The starting design was a 77-residue minibinder that lay against its target, an archaeal glutaredoxin domain-containing protein, using an N-terminal loop and the first two of its three helices. All structures here were computed, and every statement about binding is a prediction drawn from a modelled interface, not a measurement.

Target sequence: MRRRTMSIEIELFKTSECPKCEKVLKLIKQIGAECTIRNISEDPEAETDALMLNIFSAPALKKGDTLLRVKDIFPGGTLDEKKVKEFFSK

Starting binder sequence: SVNDKDLDPALFRRLQRRRLKLVKEAVRAGKAREMAPIAAENIQNKRRAAKAKGSKELQREVEELAREVDAELAKGS

This is the structural model for those sequences.
């Protein structure tokens, strides 16, 4: 039997003082989506995961094995809302 | 990519301290041999990222991390 829909947790890797992270959170709220917050500044497990994933800048969005990094989310410094919305839609 | 020019120096340095802490913990647990290739790969990724950023300061700091990690791993060899 083929599974047609899988619920894959989406994680937002952030730091405590992160204006770009706040822009992403605002967009997530606007589209009615949810994600798990992974605060690197406050959670050693999030910090270890960031280390292993080579997340050298926040925010990063992770869905299973797929990772969007700062340059993917903010190409040229501007939030790519379409790319983020598409990430959450699948 | 690990060569992202958007590197945040504060986060980068925080992860350096985390790497060293994990190495020290592995040595105390008698797992230096298992940790060594993991740390080496991570340090190479940091070298590439610091070079892509163009920061001589961060490159120097990664080499300091490499020396500290090597010294710690040697205690468990």
């Amino acid at each position: 039997m083929r599974r047609r829909t899988m619920s894959i947790e989406i994680e937002l890797f952030k730091t405590s003082e992160c204006p770009k992270c706040e822009k992403v959170l605002k967009l997530i709220k606007q589209i009615g989506a949810e994600c798990t917050i992974r605060n690197i500044s406050e959670d050693p497990e999030a910090e270890t995961d960031a280390l292993m994933l080579n997340i050298f800048s926040a925010p990063a969005l992770k869905k299973g094995d797929t990772l969007l990094r700062v340059k993917d989310i903010f190409p040229g410094g501007t939030l790519d809302e379409k790319k983020v919305k598409e990430f959450f839609s699948k | 990519s690990v060569n992202d020019k958007d590197l945040d120096p504060a986060l980068f340095r925080r992860l350096q301290r985390r790497r060293l802490k994990l190495v020290k913990e592995a040595v105390r647990a008698g797992k230096a041999r298992e940790m060594a290739p993991i740390a080496a790969e991570n340090i190479q990724n940091k070298r590439r990222a610091a070079k892509a950023k163009g920061s001589k300061e961060l490159q120097r700091e990664v080499e300091e991390l490499a020396r500290e990690v090597d010294a710690e791993l040697a205690k468990g060899s």

In the binder's loop, the backbones of Asp6 and Asp8 formed hydrogen bonds with target Ser57 and Phe56, respectively. Helix 1 laid Leu11, Phe12 and Leu15 against target Phe56, while its Arg14 and Arg18 formed salt bridges with target Glu47 and its Arg19 touched target Leu51. From helix 2, Ile38, Asn42, Asn45, Lys46 and Ala49 met the target between Leu51 and Phe56. Each trial introduced a mutation into the parent sequence, meaning the best design up to that point, and was judged against it.

In the first trial, the R67K variant was predicted to bind about as well as the parent sequence. Neither arginine nor lysine at this helix 3 position made lasting contact with the target, and the exchange preserved the positive charge. The mutation was not kept.

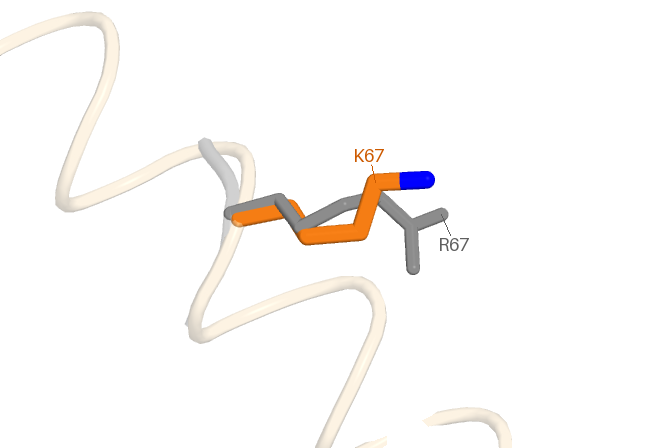
R67K, with no target residue near enough to draw; close-ups show the old side chain in gray, the new one in orange and target residues in blue. Only one of the repeated predictions is pictured each time, with dashes for its possible hydrogen bonds; only those that persist from model to model count as bonds in the text.

Following L11F, the binder was expected to bind far more weakly. Leu11 of helix 1 had nestled among target Thr15, Ile40, Phe56 and Ser57, whereas the variant could not be placed reliably on the target. Phenylalanine is also hydrophobic, but its broad, rigid ring may not have fitted a space enclosed by these loop residues. Leucine was retained.

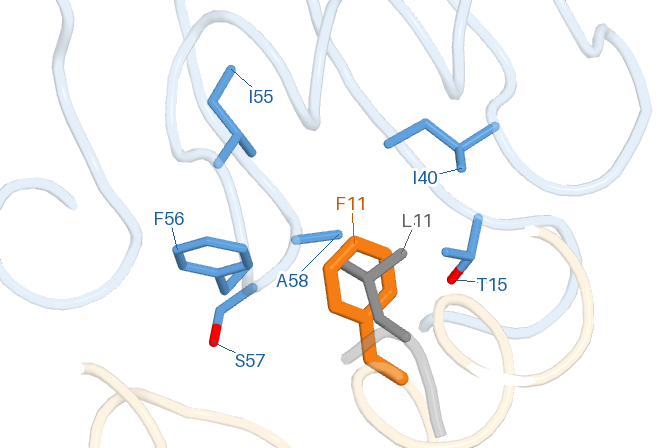
L11F beside target Thr15, Ile40, Phe56 and Ser57.

For L15F, one turn along the helix, the prediction was much poorer binding. Leu15 had rested against target Ala50, Leu51 and Phe56. Phenylalanine kept these partners and reached Glu47 and Ile55 as well, while binder Leu7 gained contact with target Phe56. The added contacts did not explain the loss, although the ring may have crowded the site. The mutation was rejected.

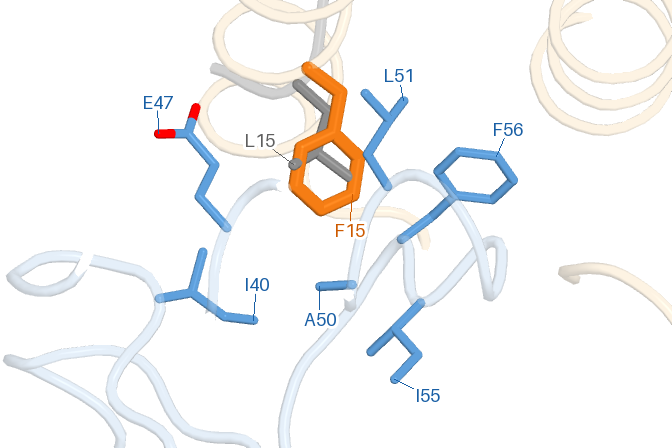
L15F with target Glu47, Ala50, Leu51, Ile55 and Phe56.

The next trial, L15R, sharply lowered predicted affinity and was also discarded. Where leucine had covered target Ala50, Leu51 and Phe56, arginine yielded no dependable arrangement of the complex. Burying a long, charged side chain against a nonpolar patch would probably cost hydration with little gained in return.

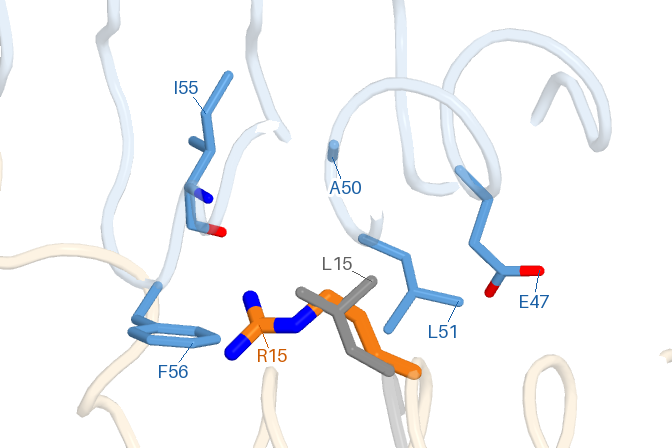
L15R laid onto the earlier design's pose, near target Ala50, Leu51 and Phe56.

R19K, also in helix 1, was classed as strongly affinity-reducing in the model. Lysine still touched target Leu51, as arginine had, and binder Leu15 gained contact with target Glu47. In helix 2, however, Ile38 lost target Met52 and Asn42 no longer packed against target Leu51. Because the charge was unchanged, arginine's length or flat guanidinium group may have helped to seat the neighbouring helix. Arg19 stayed.

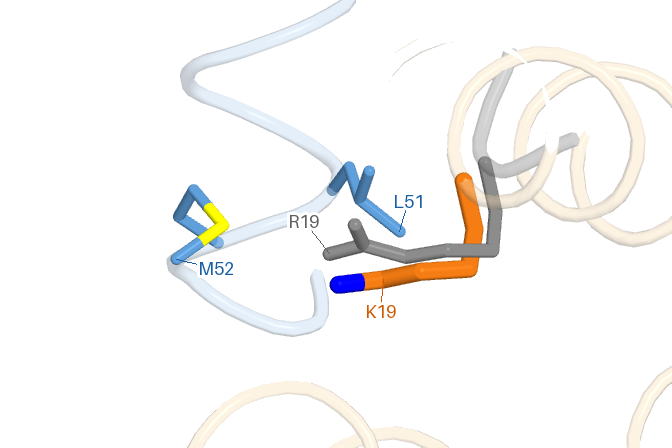
R19K next to target Leu51 and Met52.

Adding K31A was predicted to make binding tighter. Neither residue at this helix 2 position engaged the target consistently, so the contacts offered no explanation. Alanine favors helical structure and may have steadied the binder's fold. The variant became the parent sequence.

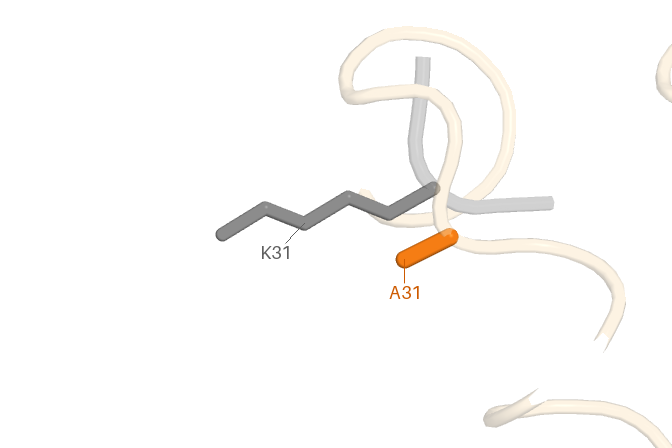
K31A, with no target residue close enough to be shown.

Set against this new parent sequence, the L15Q variant was a far weaker binder in the model. Leucine's contacts with target Ala50, Leu51 and Phe56 gave way to a complex of uncertain geometry. Glutamine is close to leucine in size, which suggested that its polar amide suited the patch poorly. It was not adopted.

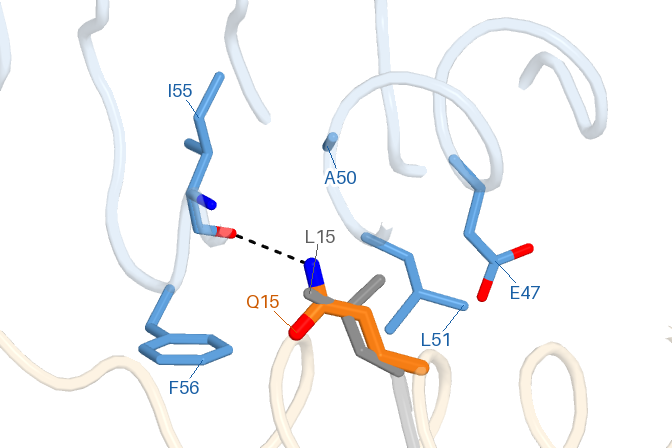
L15Q among target Ala50, Leu51, Ile55 and Phe56.

After R18F, computed binding was much weaker. Arg18 of helix 1 had lain along target Pro44, Glu47 and Leu51, forming a salt bridge with Glu47 and a hydrogen bond with Thr48. Phenylalanine could supply neither polar interaction, a likely reason why no trustworthy binding mode emerged. Arginine was retained.

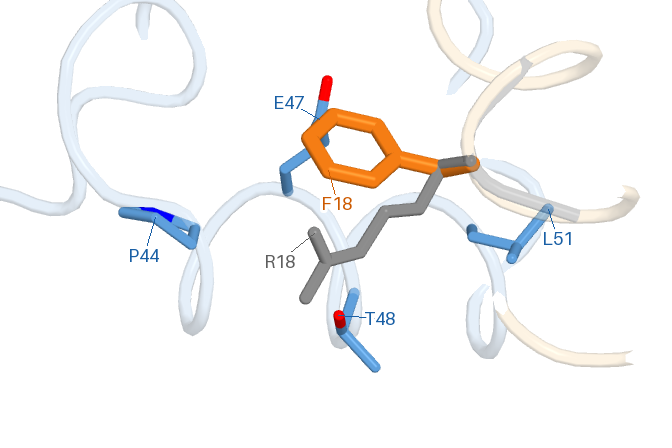
R18F superimposed on the earlier design's pose, with target Pro44, Glu47, Thr48 and Leu51.

The result for E68K was improved predicted binding. This helix 3 position had no persistent target contact before or after the charge reversal. A more positive binder might have complemented acidic target residues at a distance, but the earlier gain from removing Lys31 argued against a simple rule of net charge. E68K was carried forward alongside K31A.

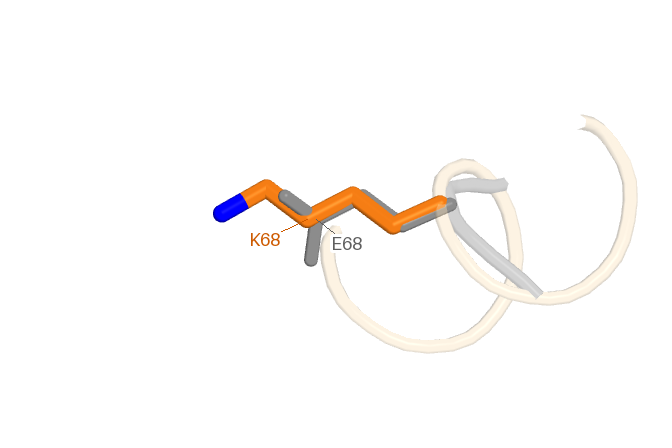
E68K, which has no target residue within drawing range.

R14L caused a large fall in modelled affinity. In the parent sequence, Arg14 of helix 1 lay against target Glu47 and formed a salt bridge with it. Leucine could not pair with the carboxylate, and the variant's position on the target was unresolved. It was set aside.

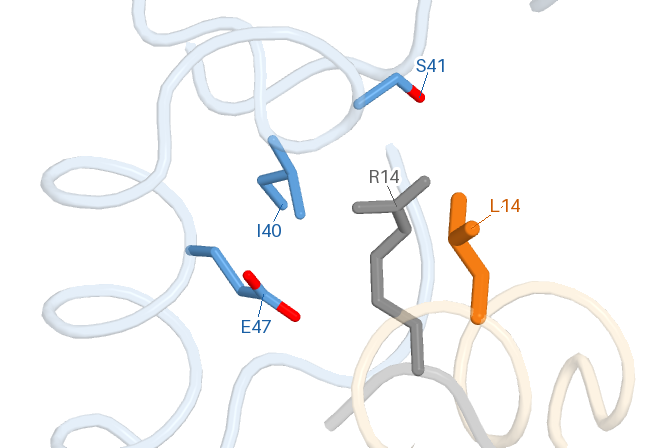
R14L near target Ile40, Ser41 and Glu47.

R14M likewise fell among the mutations predicted to reduce affinity severely, and was dropped. Methionine is longer and more flexible than leucine, yet it too gave no credible complex in place of the Glu47 salt bridge. Together, these trials suggested that a hydrocarbon-like stem was insufficient and that arginine's charged tip mattered.

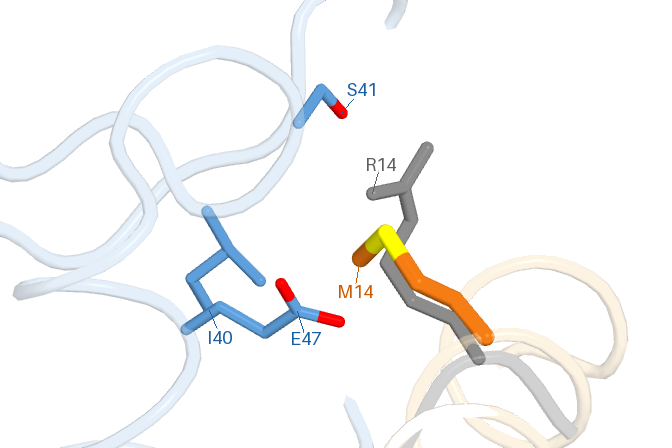
R14M in the vicinity of target Ile40, Ser41 and Glu47.

Introducing Q16M was expected to tighten binding. Although position 16 lay in helix 1 between interface residues, neither glutamine nor methionine maintained contact with the target. Any benefit was presumably indirect, perhaps through packing within the binder. Q16M joined K31A and E68K in the parent sequence.

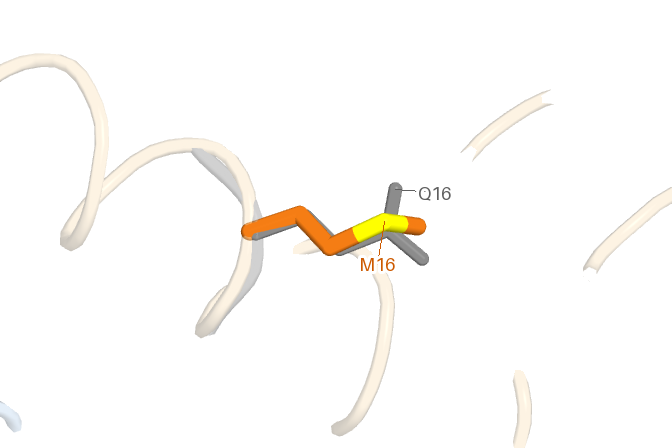
Q16M, without any target residue near enough to display.

Tried again on this background, the L15F variant was predicted to be a far weaker binder than the parent sequence. Leucine still met target Ala50, Leu51 and Phe56, but this time phenylalanine gave no reliable placement. The accumulated mutations had apparently not made the ring acceptable, and leucine remained.

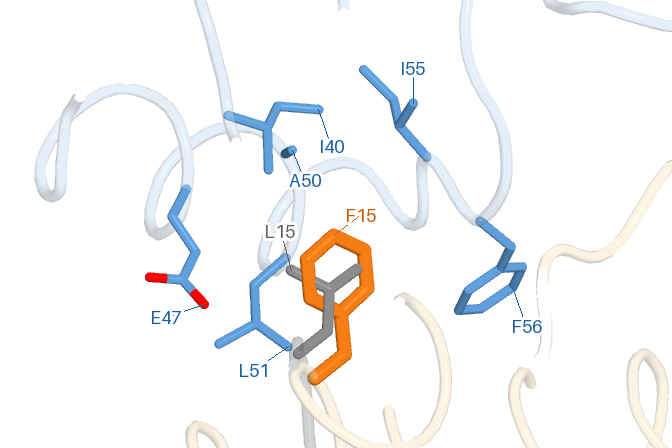
L15F on the later background, with target Ala50, Leu51, Ile55 and Phe56.

With L11H, the binder was modelled as binding much more weakly. Leucine's fit among target Thr15, Ile40, Phe56 and Ser57 was replaced by an ill-defined complex. Histidine is more polar than phenylalanine, but both are flat rings, so the site seemed to prefer leucine's branched aliphatic shape. The mutation was not kept.

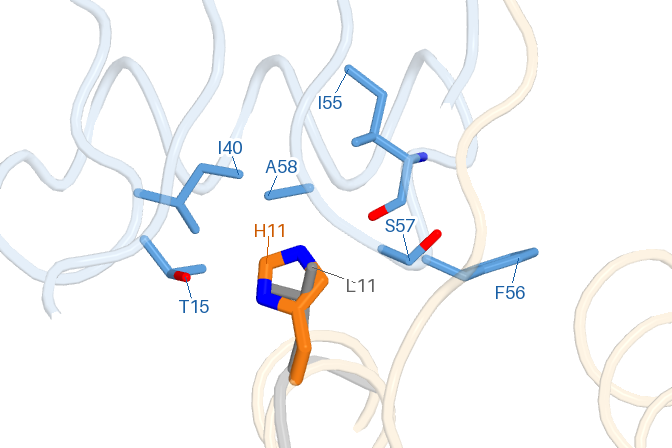
L11H overlaid on the earlier design's pose, beside target Thr15, Ile40, Phe56 and Ser57.

For R18I, the computed outcome was far poorer binding. Isoleucine preserved arginine's packing against target Glu47 and Leu51 but lost the Glu47 salt bridge and the Thr48 hydrogen bond. Taken with R18F, this implied that nonpolar contact could not replace those polar interactions, and Arg18 was left in place.

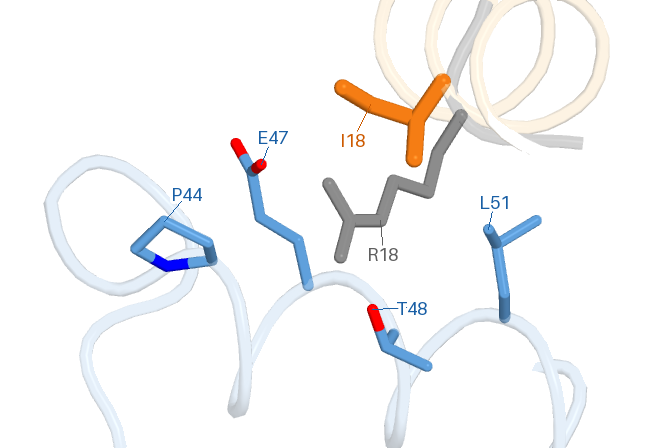
R18I facing target Pro44, Glu47, Thr48 and Leu51.

Repeated on the current parent sequence, L15Q greatly lowered predicted affinity. Glutamine kept contact with target Leu51 and hydrogen-bonded to the backbone of Ile55, but gave up Ala50 and Phe56. Elsewhere, binder Leu11 lost target Thr15, Arg18 lost its salt bridge to target Glu47, and Asn42 stopped packing against target Leu51. The new hydrogen bond apparently did not compensate for this wider loosening, and the variant was discarded.

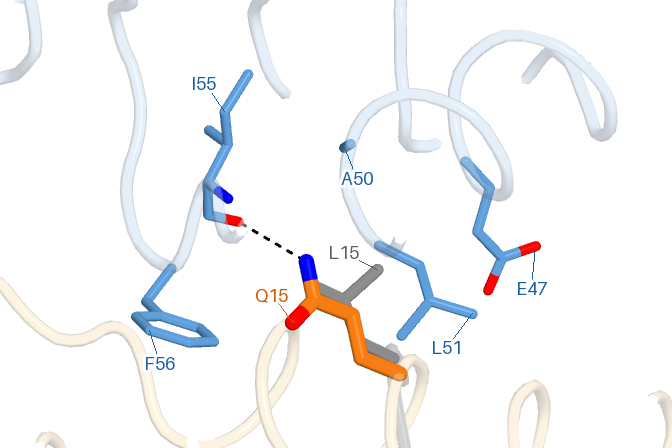
L15Q on the later background, with target Ala50, Leu51, Ile55 and Phe56.

D6I was predicted to be strongly affinity-reducing. Asp6, in the binder's N-terminal loop, had touched target Val70 and made a backbone hydrogen bond to Ser57, but the variant could not be positioned with any certainty. Isoleucine could in principle have done both, so these contacts did not explain the result. Its branching may have altered the loop, or the lost negative charge may have mattered near target Lys20 and Lys71. Aspartate was kept.

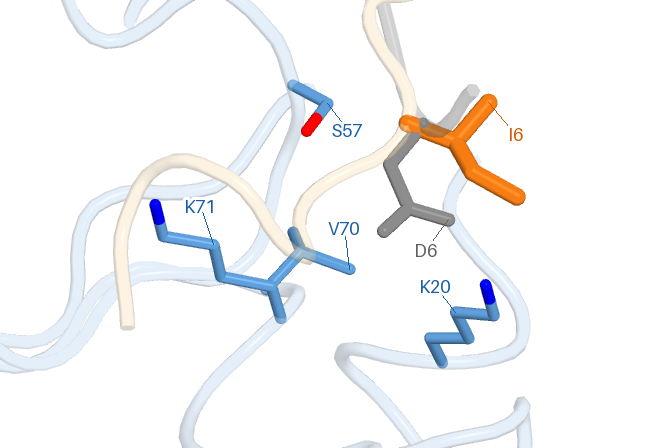
D6I placed on the earlier design's pose, with target Lys20, Ser57, Val70 and Lys71.

Adding K46E was expected to make binding far weaker. Glutamate in helix 2 still touched target Phe56, as lysine had, and binder Leu15 gained contact with target Glu47. However, binder Ile38 lost target Met52, and Asn42 lost both its packing against target Leu51 and its hydrogen bond to that residue's backbone. As with R19K, a preserved local contact accompanied an apparent shift of helix 2, here possibly caused by the shorter, oppositely charged side chain. The mutation was rejected.

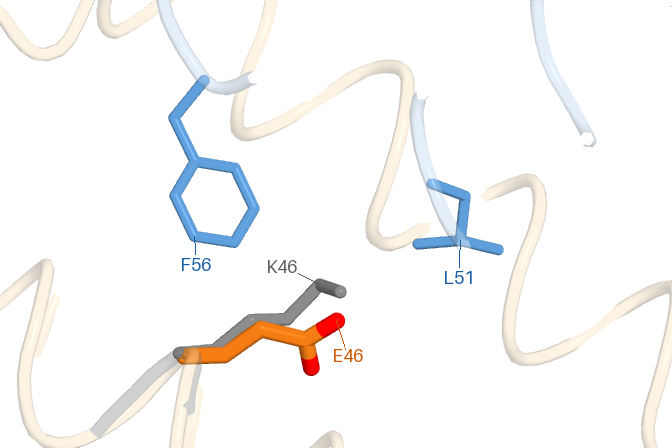
K46E alongside target Leu51 and Phe56.

The best design overall therefore carried Q16M, K31A and E68K. It was predicted to bind far better than the starting design, through a confidently modelled interface that closely resembled the original.

Final binder sequence: SVNDKDLDPALFRRLMRRRLKLVKEAVRAGAAREMAPIAAENIQNKRRAAKAKGSKELQREVEELARKVDAELAKGS

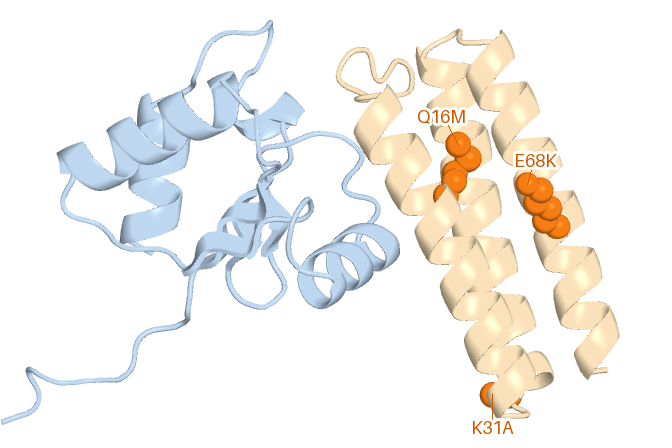
The final complex, with the target in pale blue, the binder in pale orange and the side chains that differ from the start as orange spheres.

For this target, the predictions favored leucine at binder position 11, among target Thr15, Ile40, Phe56 and Ser57, and at position 15, over target Ala50, Leu51 and Phe56. They favored arginine at positions 14 and 18 to pair with target Glu47, with Arg18 also bonding to Thr48. Asp6 was preferred in the loop, as were Arg19 and Lys46, whose replacement disturbed the contacts of Ile38 and Asn42 with target Met52 and Leu51. Binder Asp8, Phe12, Ile38, Asn42, Asn45 and Ala49 also lined the interface but were not varied. The changes to avoid were rings or polar groups in place of the two leucines, nonpolar replacements for Asp6, Arg14 or Arg18, an acid at position 46, and even lysine at position 19. Every predicted gain came from leaving these contact residues intact and changing positions that made no steady contact with the target.